The target was flavin reductase from Cytophagaceae.

Target sequence: MKCYTPLDLQAMDRYHRANFVNCLSGFKPATLIVTQDAAGLSNVALFTNIVHLGADPTLIGFINRPKEATPHTLKNIESTGFFTMNHVALNQIEAAHQTSAKYPDGVSEFDHVELNELVRPEFTIPFVDGSPVQLGLKLVDIMPIKHNGTYLVIGELVCAFLDESNVAADGFIDLAEAGSLSTLGLQGYYQPKFVQKLGYARPTA

Starting minibinder sequence: MLRRFELIRRLLEKAEEQNRDSPEAQKLFEDYKEDPKKVRLRIVRKKGYYIVYLRRREKGGYVELKTRVPRE

The predicted pose of the binder on its target:
């Protein structure tokens, strides 16, 4: 094994370091976040830094990087107070990845990638058609992370859409069977493989 | 100013008119109006048109209407 120190990371060129460091935090959910502006223009972008914050209330968050790259997601959430999270399926990888490109103001990513908006009467923001799990969320808080200028955006679950056949009697959802993908770093996409489901961990004698 | 409710209303009206000669389709629209929990509505936005889906669960499957409404 090799020891990598902060000095070793600083010696890497910028793109090498970005690729390397983004892998160190491990596998992440591949998630498309849909938002709308006040005029109803939809935006969709891929996010991977998804945070489970609690079951009751059901709080799910994500890290938003507001620097010049993708300002629309945070702005839209601040304006409307709602957003959707949509798991990425195998047939959506290239389109989902392309949502990370910088598009001009007034342009929806939906008009430039092979993803379709799905309007449901149950929620005010569209979902992504074909996503195996679709979550409607209400904004709870936007918490700044002072050390790097990012934000933790916290949503409370309003509704969830998924195939009930993937939900076990105890509430477990086999996302591998549902077709939800994970990411690694800036470039990797993975189909999770189920290995084992274990009962509640208890101390051994 | 198009709100989600106004968009849904407009698309449902156009979809119902396009299917006025289908008793099966008209029954789905009537069931949706009576109780939206019995008939699920989904609208998919495509380039140039919307697809309006109405689906009622039945024993052993679904009854589903799929109709295209031009975007204007």
């Amino acid at each position: 094994m090799k020891c990598y120190t902060p000095l070793d990371l600083q010696a890497m060129d910028r793109y090498h370091r970005a690729n390397f460091v983004n892998c160190l935090s491990g596998f992440k959910p591949a998630t498309l976040i849909v938002t709308q502006d006040a005029a109803g223009l939809s935006n969709v972008a891929l996010f991977t830094n998804i945070v489970h914050l609690g079951a009751d209330p059901t709080l799910i968050g994500f890290i938003n990087r507001p620097k010049e790259a993708t300002p629309h997601t945070l702005k839209n959430i601040e304006s409307t107070g709602f957003f959707t999270m949509n798991h990425v399926a195998l047939n959506q990888i290239e389109a989902a990845h392309q949502t990370s490109a910088k598009y001009p103001d007034g342009v929806s990513e939906f008009d430039h990638v092979e993803l379709n908006e799905l309007v449901r009467p149950e929620f005010t923001i569209p979902f992504v058609d074909g996503s195996p799990v679709q979550l409607g969320l209400k904004l709870v808080d936007i918490m700044p992370i002072k050390h790097n200028g990012t934000y933790l955006v916290i949503g409370e679950l309003v509704c969830a859409f998924l195939d009930e056949s993937n939900v076990a009697a105890d509430g477990f959802i086999d996302l591998a069977e549902a077709g939800s993908l994970s990411t690694l770093g800036l470039q990797g996409y993975y189909q999770p493989k189920f290995v084992q489901k274990l009962g509640y961990a208890r101390p051994t004698a | 100013m198009l709100r989600r409710f106004e968009l849904i209303r407009r698309l449902l009206e156009k979809a119902e008119e396009q299917n006025r000669d289908s008793p099966e389709a008209q029954k789905l629209f009537e069931d949706y109006k009576e109780d939206p929990k019995k008939v699920r509505l989904r609208i998919v936005r495509k380039k140039g048109y919307y697809i309006v889906y109405l689906r009622r669960r039945e024993k052993g499957g679904y009854v589903e209407l799929k109709t295209r409404v031009p975007r204007e």

All structures and binding effects described here were computed, not measured.

The first variant changed the binder's arginine 45 to lysine and lysine 47 to proline, with no appreciable predicted effect. On the first strand, Arg45 had formed salt bridges with the target's Asp111 and Glu117. Lysine kept the Glu117 bridge and the backbone hydrogen bond to that residue, suggesting that Asp111 was dispensable. Loop position 47 had no lasting target contact in either form. The starting design remained the template.

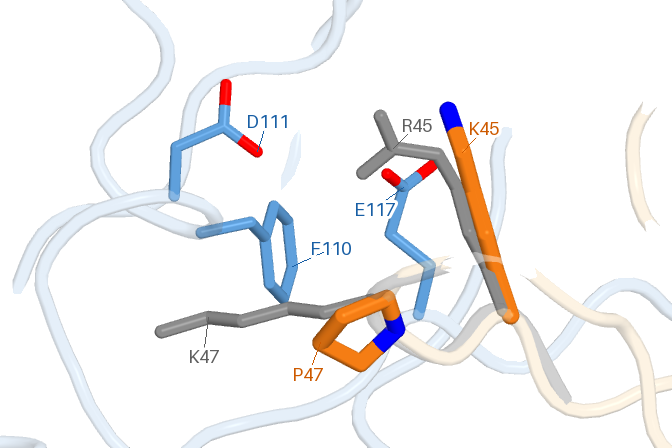
Arginine 45 to lysine and lysine 47 to proline are shown with target Phe110, Asp111 and Glu117, with old side chains gray, new ones orange and target residues blue. In every panel, a dashed line is a polar contact in that particular model; only those that persist from model to model count as bonds in the text.

Changing arginine 40 to glutamine and arginine 42 to glutamate, both on the first strand, brought a predicted gain. Position 40 gave up a salt bridge with the target's Glu122 and only grazed its Arg120. Glu42 still lay against target Leu118, and added packing and a salt bridge with Arg120. Placing a negative charge beside that arginine plausibly helped, although neither replacement was tested alone. This variant became the template.

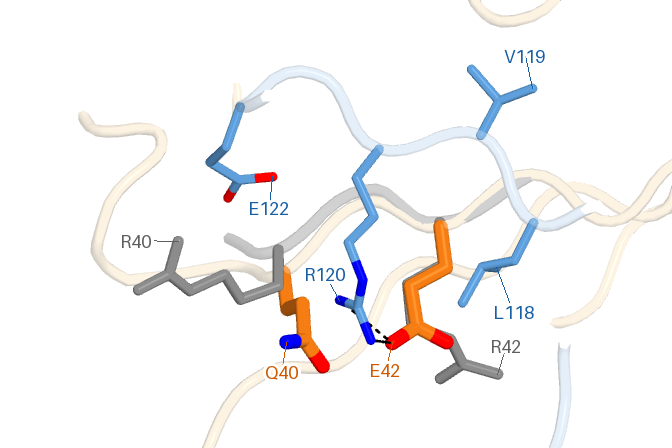
Arginine 42 to glutamate and arginine 40 to glutamine are shown with target Leu118, Val119, Arg120 and Glu122.

For glutamate 42 to glutamine with arginine 45 to tyrosine, the predicted effect was negative. Gln42 retained its packing but lost the salt bridge to the target's Arg120. Tyr45 kept the backbone hydrogen bond and reached target Val119, but could not form a salt bridge with Glu117. The binder's Arg3 also lost a hydrogen bond to the backbone of target Ala39. Removing the charge pairs probably outweighed the added packing, and neither replacement was kept.

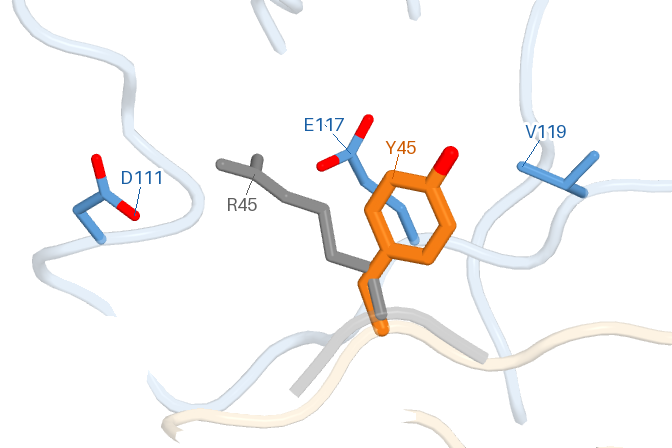
Arginine 45 to tyrosine is shown with target Asp111, Glu117 and Val119.

Glutamate 72 to glutamine left predicted binding essentially unchanged. Neither side chain at the binder's C-terminus engaged the target steadily. Elsewhere, the binder's Arg4 lost a hydrogen bond to the backbone of target Arg120, at no evident cost. The template stayed the same.

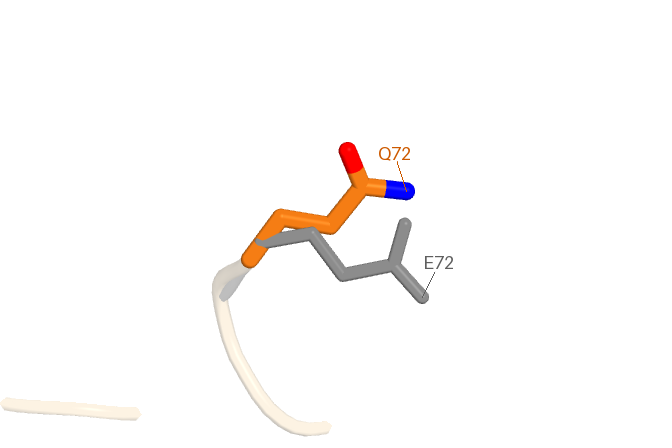
Glutamate 72 to glutamine is shown, with no target residue near enough to draw.

The predicted effect of arginine 57 to isoleucine was neutral. This removed a salt bridge from the binder's second strand to the target's Glu164, and the bond from binder Arg4 to target Arg120 again disappeared. The Glu164 pairing therefore seemed to contribute little, as is common for salt bridges exposed to water. The template kept Arg57.

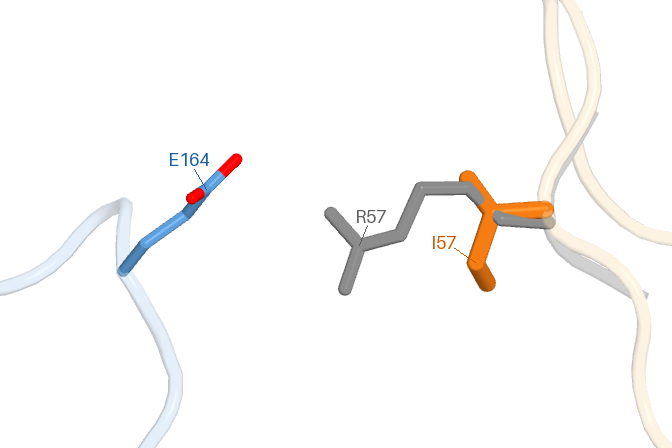
Arginine 57 to isoleucine is shown with target Glu164.

Arginine 4 to aspartate, together with leucine 41 to glutamate, caused a large predicted loss. From the first helix, Arg4 had hydrogen-bonded to the backbone of the target's Arg120 and Pro121 and rested against Phe123 and Thr124. The binder's Leu41 had covered target Pro121. The variant could not be placed reliably on the target, so its contacts were unknown. Aspartate cannot donate side-chain hydrogen bonds to backbone carbonyls, and glutamate is a poor partner for a nonpolar proline ring. Either could have been responsible, and both were discarded.

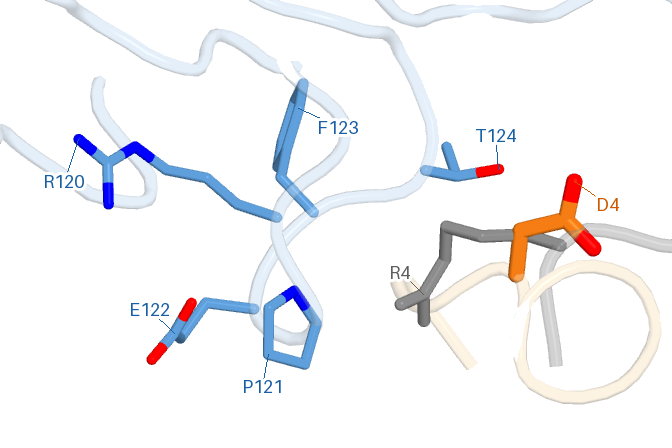
Arginine 4 to aspartate is shown with the target stretch from Arg120 to Thr124.

On its own, arginine 45 to lysine produced neither a predicted gain nor a loss. Lysine preserved the packing, backbone hydrogen bond and salt bridge with the target's Glu117, so either positive side chain appeared adequate. The binder's Arg4 lost its hydrogen bond to target Pro121 without apparent penalty. The template was retained.

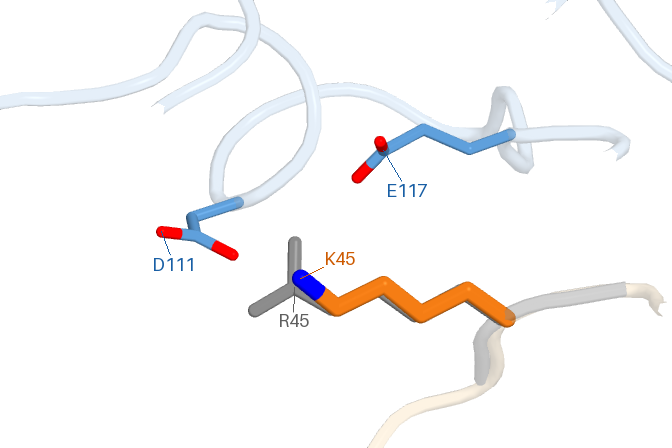
Arginine 45 to lysine is shown with target Asp111 and Glu117.

Arginine 3 to leucine with arginine 57 to lysine made little predicted difference. In the first helix, Arg3 had packed against the target's Ala39 and hydrogen-bonded to its backbone, whereas leucine only brushed Ala38 and Ala39. Lys57 maintained the salt bridge to target Glu164. The Ala39 contact thus looked peripheral, and the template did not change.

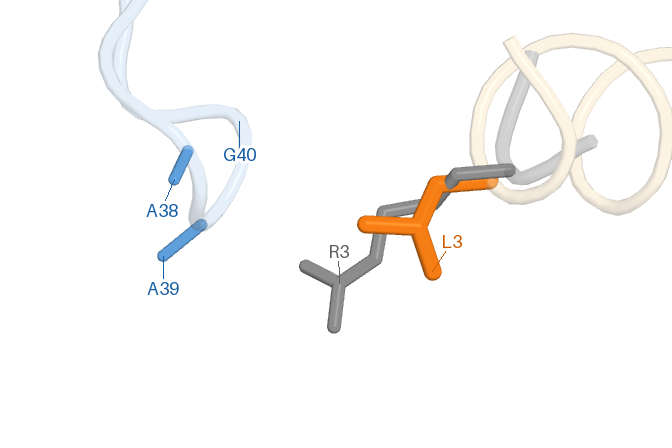
Arginine 3 to leucine is shown with target Ala38, Ala39 and Gly40.

A predicted loss followed isoleucine 8 to leucine and tyrosine 32 to glutamate. Ile8, on the first helix, had lain against both Val119 and Pro121 of the target, but leucine reached only Pro121. On the second helix, Tyr32 had made glancing contact with that proline, which glutamate did not sustain. Thinner nonpolar cover over this patch was a likely cause, though the blame could not be divided. Neither replacement was carried forward.

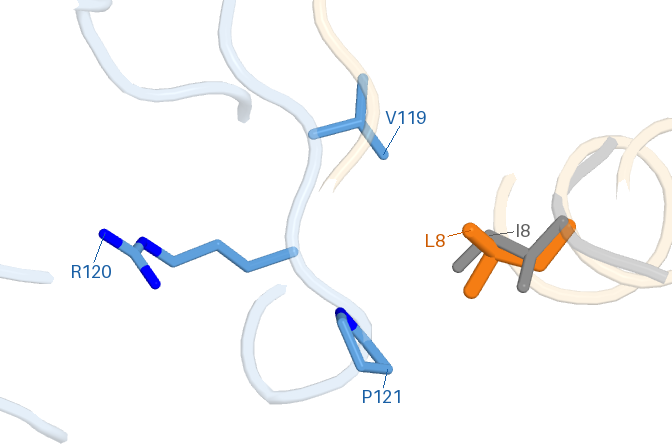
Isoleucine 8 to leucine is shown with target Val119, Arg120 and Pro121.

Arginine 4 to histidine had a positive predicted effect. Arginine had hydrogen-bonded to the backbone of the target's Arg120 and Pro121. Histidine bonded to the backbone of Arg120, Phe123 and Thr124, and kept the packing against Thr124 but not Phe123. Its compact ring, able to both donate and accept hydrogen bonds, may have matched this loop better than a long, flexible donor. This single replacement entered the template.

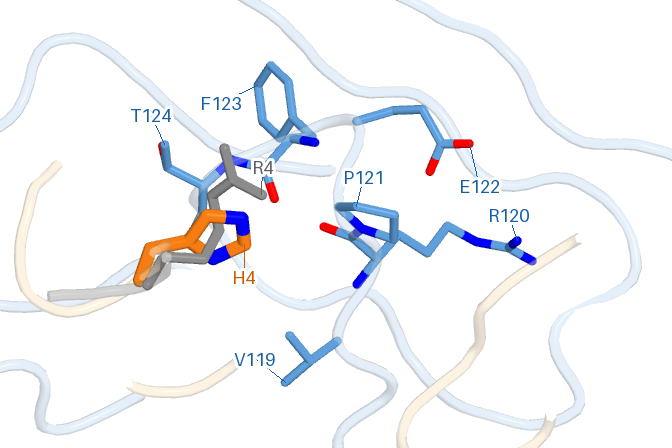
Arginine 4 to histidine is shown with the target stretch from Val119 to Thr124.

Pairing glutamate 17 to glutamine with arginine 45 to lysine had a negligible predicted effect. Position 17, in the first helix, had no stable target contact before or after, and Lys45 reproduced arginine's interactions with the target's Glu117. The template stood.

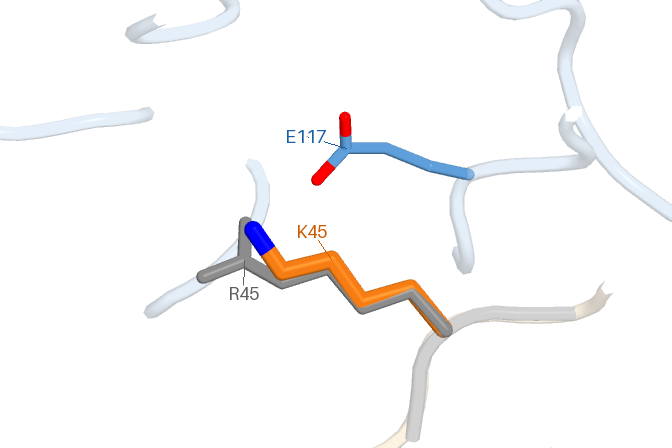
Arginine 45 to lysine is shown with target Glu117.

Glutamate 13 to aspartate was likewise neutral for predicted binding. It shortened an acidic side chain on the first helix that did not engage the target in either form, and it was not adopted.

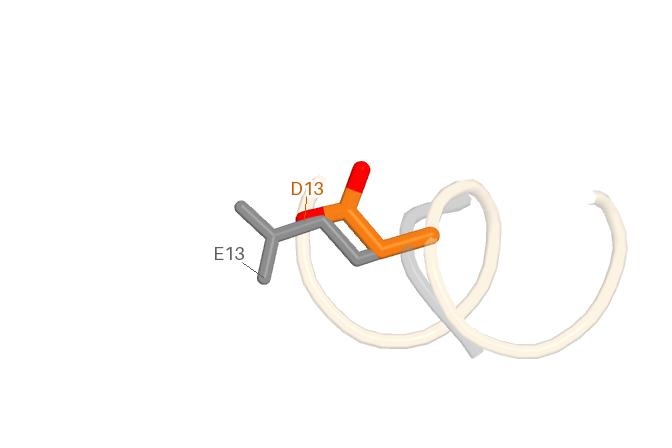
Glutamate 13 to aspartate is shown, with no target residue within drawing range.

With arginine 45 to lysine and arginine 56 to lysine, predicted binding stayed about level. Lys45 again held the target's Glu117, while position 56, on the second strand, remained without a steady partner on the target. The template kept both arginines.

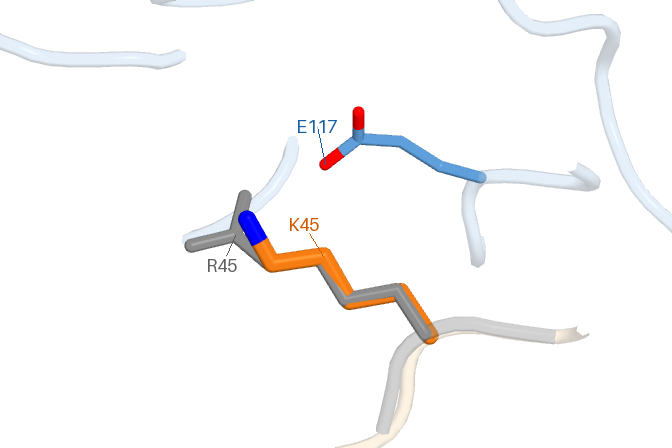
Arginine 45 to lysine is shown beside the target's Glu117.

The predicted effect of arginine 3 to tryptophan with valine 44 to tyrosine was strongly negative. Position 3 shifted from the target's Ala39 to Gly40. On the first strand, Val44 had sat against target Asn116 and Asp129, while tyrosine touched Leu118 and Asp129. The binder's Lys46 traded its Asn116 contact for a salt bridge with Asp129, and its His4 gained packing on target Pro121 and Phe123. These contacts did not readily explain so large a loss, though the bulky rings may have disturbed the fit. Both replacements were dropped.

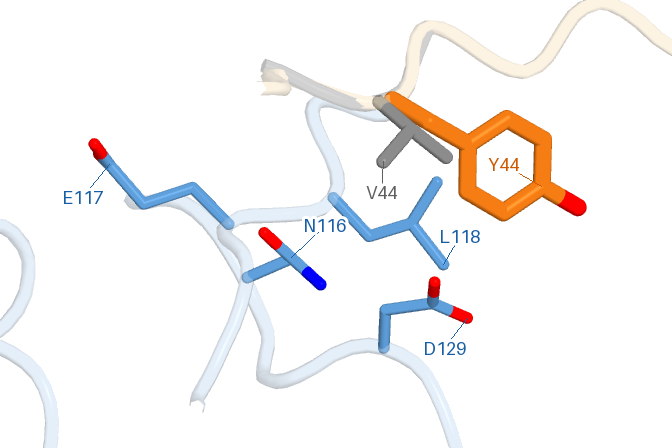
Valine 44 to tyrosine is shown with target Asn116, Glu117, Leu118 and Asp129.

Glutamate 13 to aspartate with glutamate 58 to valine gave no clear predicted change. Neither the helix position nor the second-strand position contacted the target consistently, before or after, and the template was left as it was.

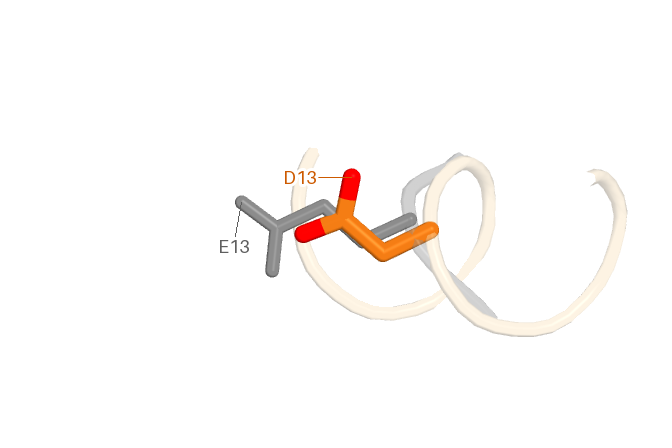
Glutamate 13 to aspartate is shown, with no target residue close enough to appear.

The best design overall carried arginine 4 to histidine, arginine 40 to glutamine and arginine 42 to glutamate. It showed a large predicted gain over the start, with a confidently modelled interface.

Final sequence: MLRHFELIRRLLEKAEEQNRDSPEAQKLFEDYKEDPKKVQLEIVRKKGYYIVYLRRREKGGYVELKTRVPRE

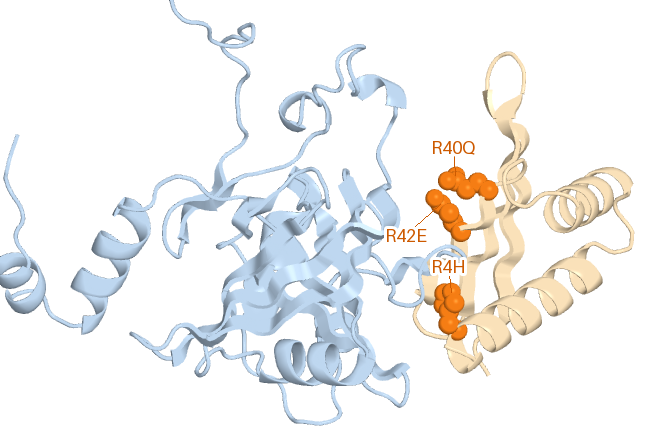
The whole final complex is shown with the target pale blue, the binder pale orange and side chains differing from the start as orange spheres.

The predictions favored a binder that laid a strand along the target's Glu117 to Val119, secured by backbone hydrogen bonds from binder positions 45 and 43. Along that strand they favored complementary charges: glutamate at 42 facing target Arg120, alongside glutamine at 40, and arginine or lysine at 45 facing target Glu117. The binder's nonpolar Ile8, Leu41 and Ile43 covered the target's Val119 and Pro121, and the small Val44 fitted against its Asn116 and Asp129. The best-isolated preference was for histidine at binder position 4, bonding to the backbone of the target loop from Arg120 to Thr124. Salt bridges to target Asp111 and Glu164 appeared optional, and binder positions 13, 17, 47, 56, 58 and 72 tolerated the replacements tried.

The predictions argued against acidic residues at binder positions 4 and 41, large aromatics at 3 and 44, neutralizing 42 and 45, and leucine at 8 with glutamate at 32. Each of these warnings came from a paired replacement, so it applied to the combination more firmly than to either member.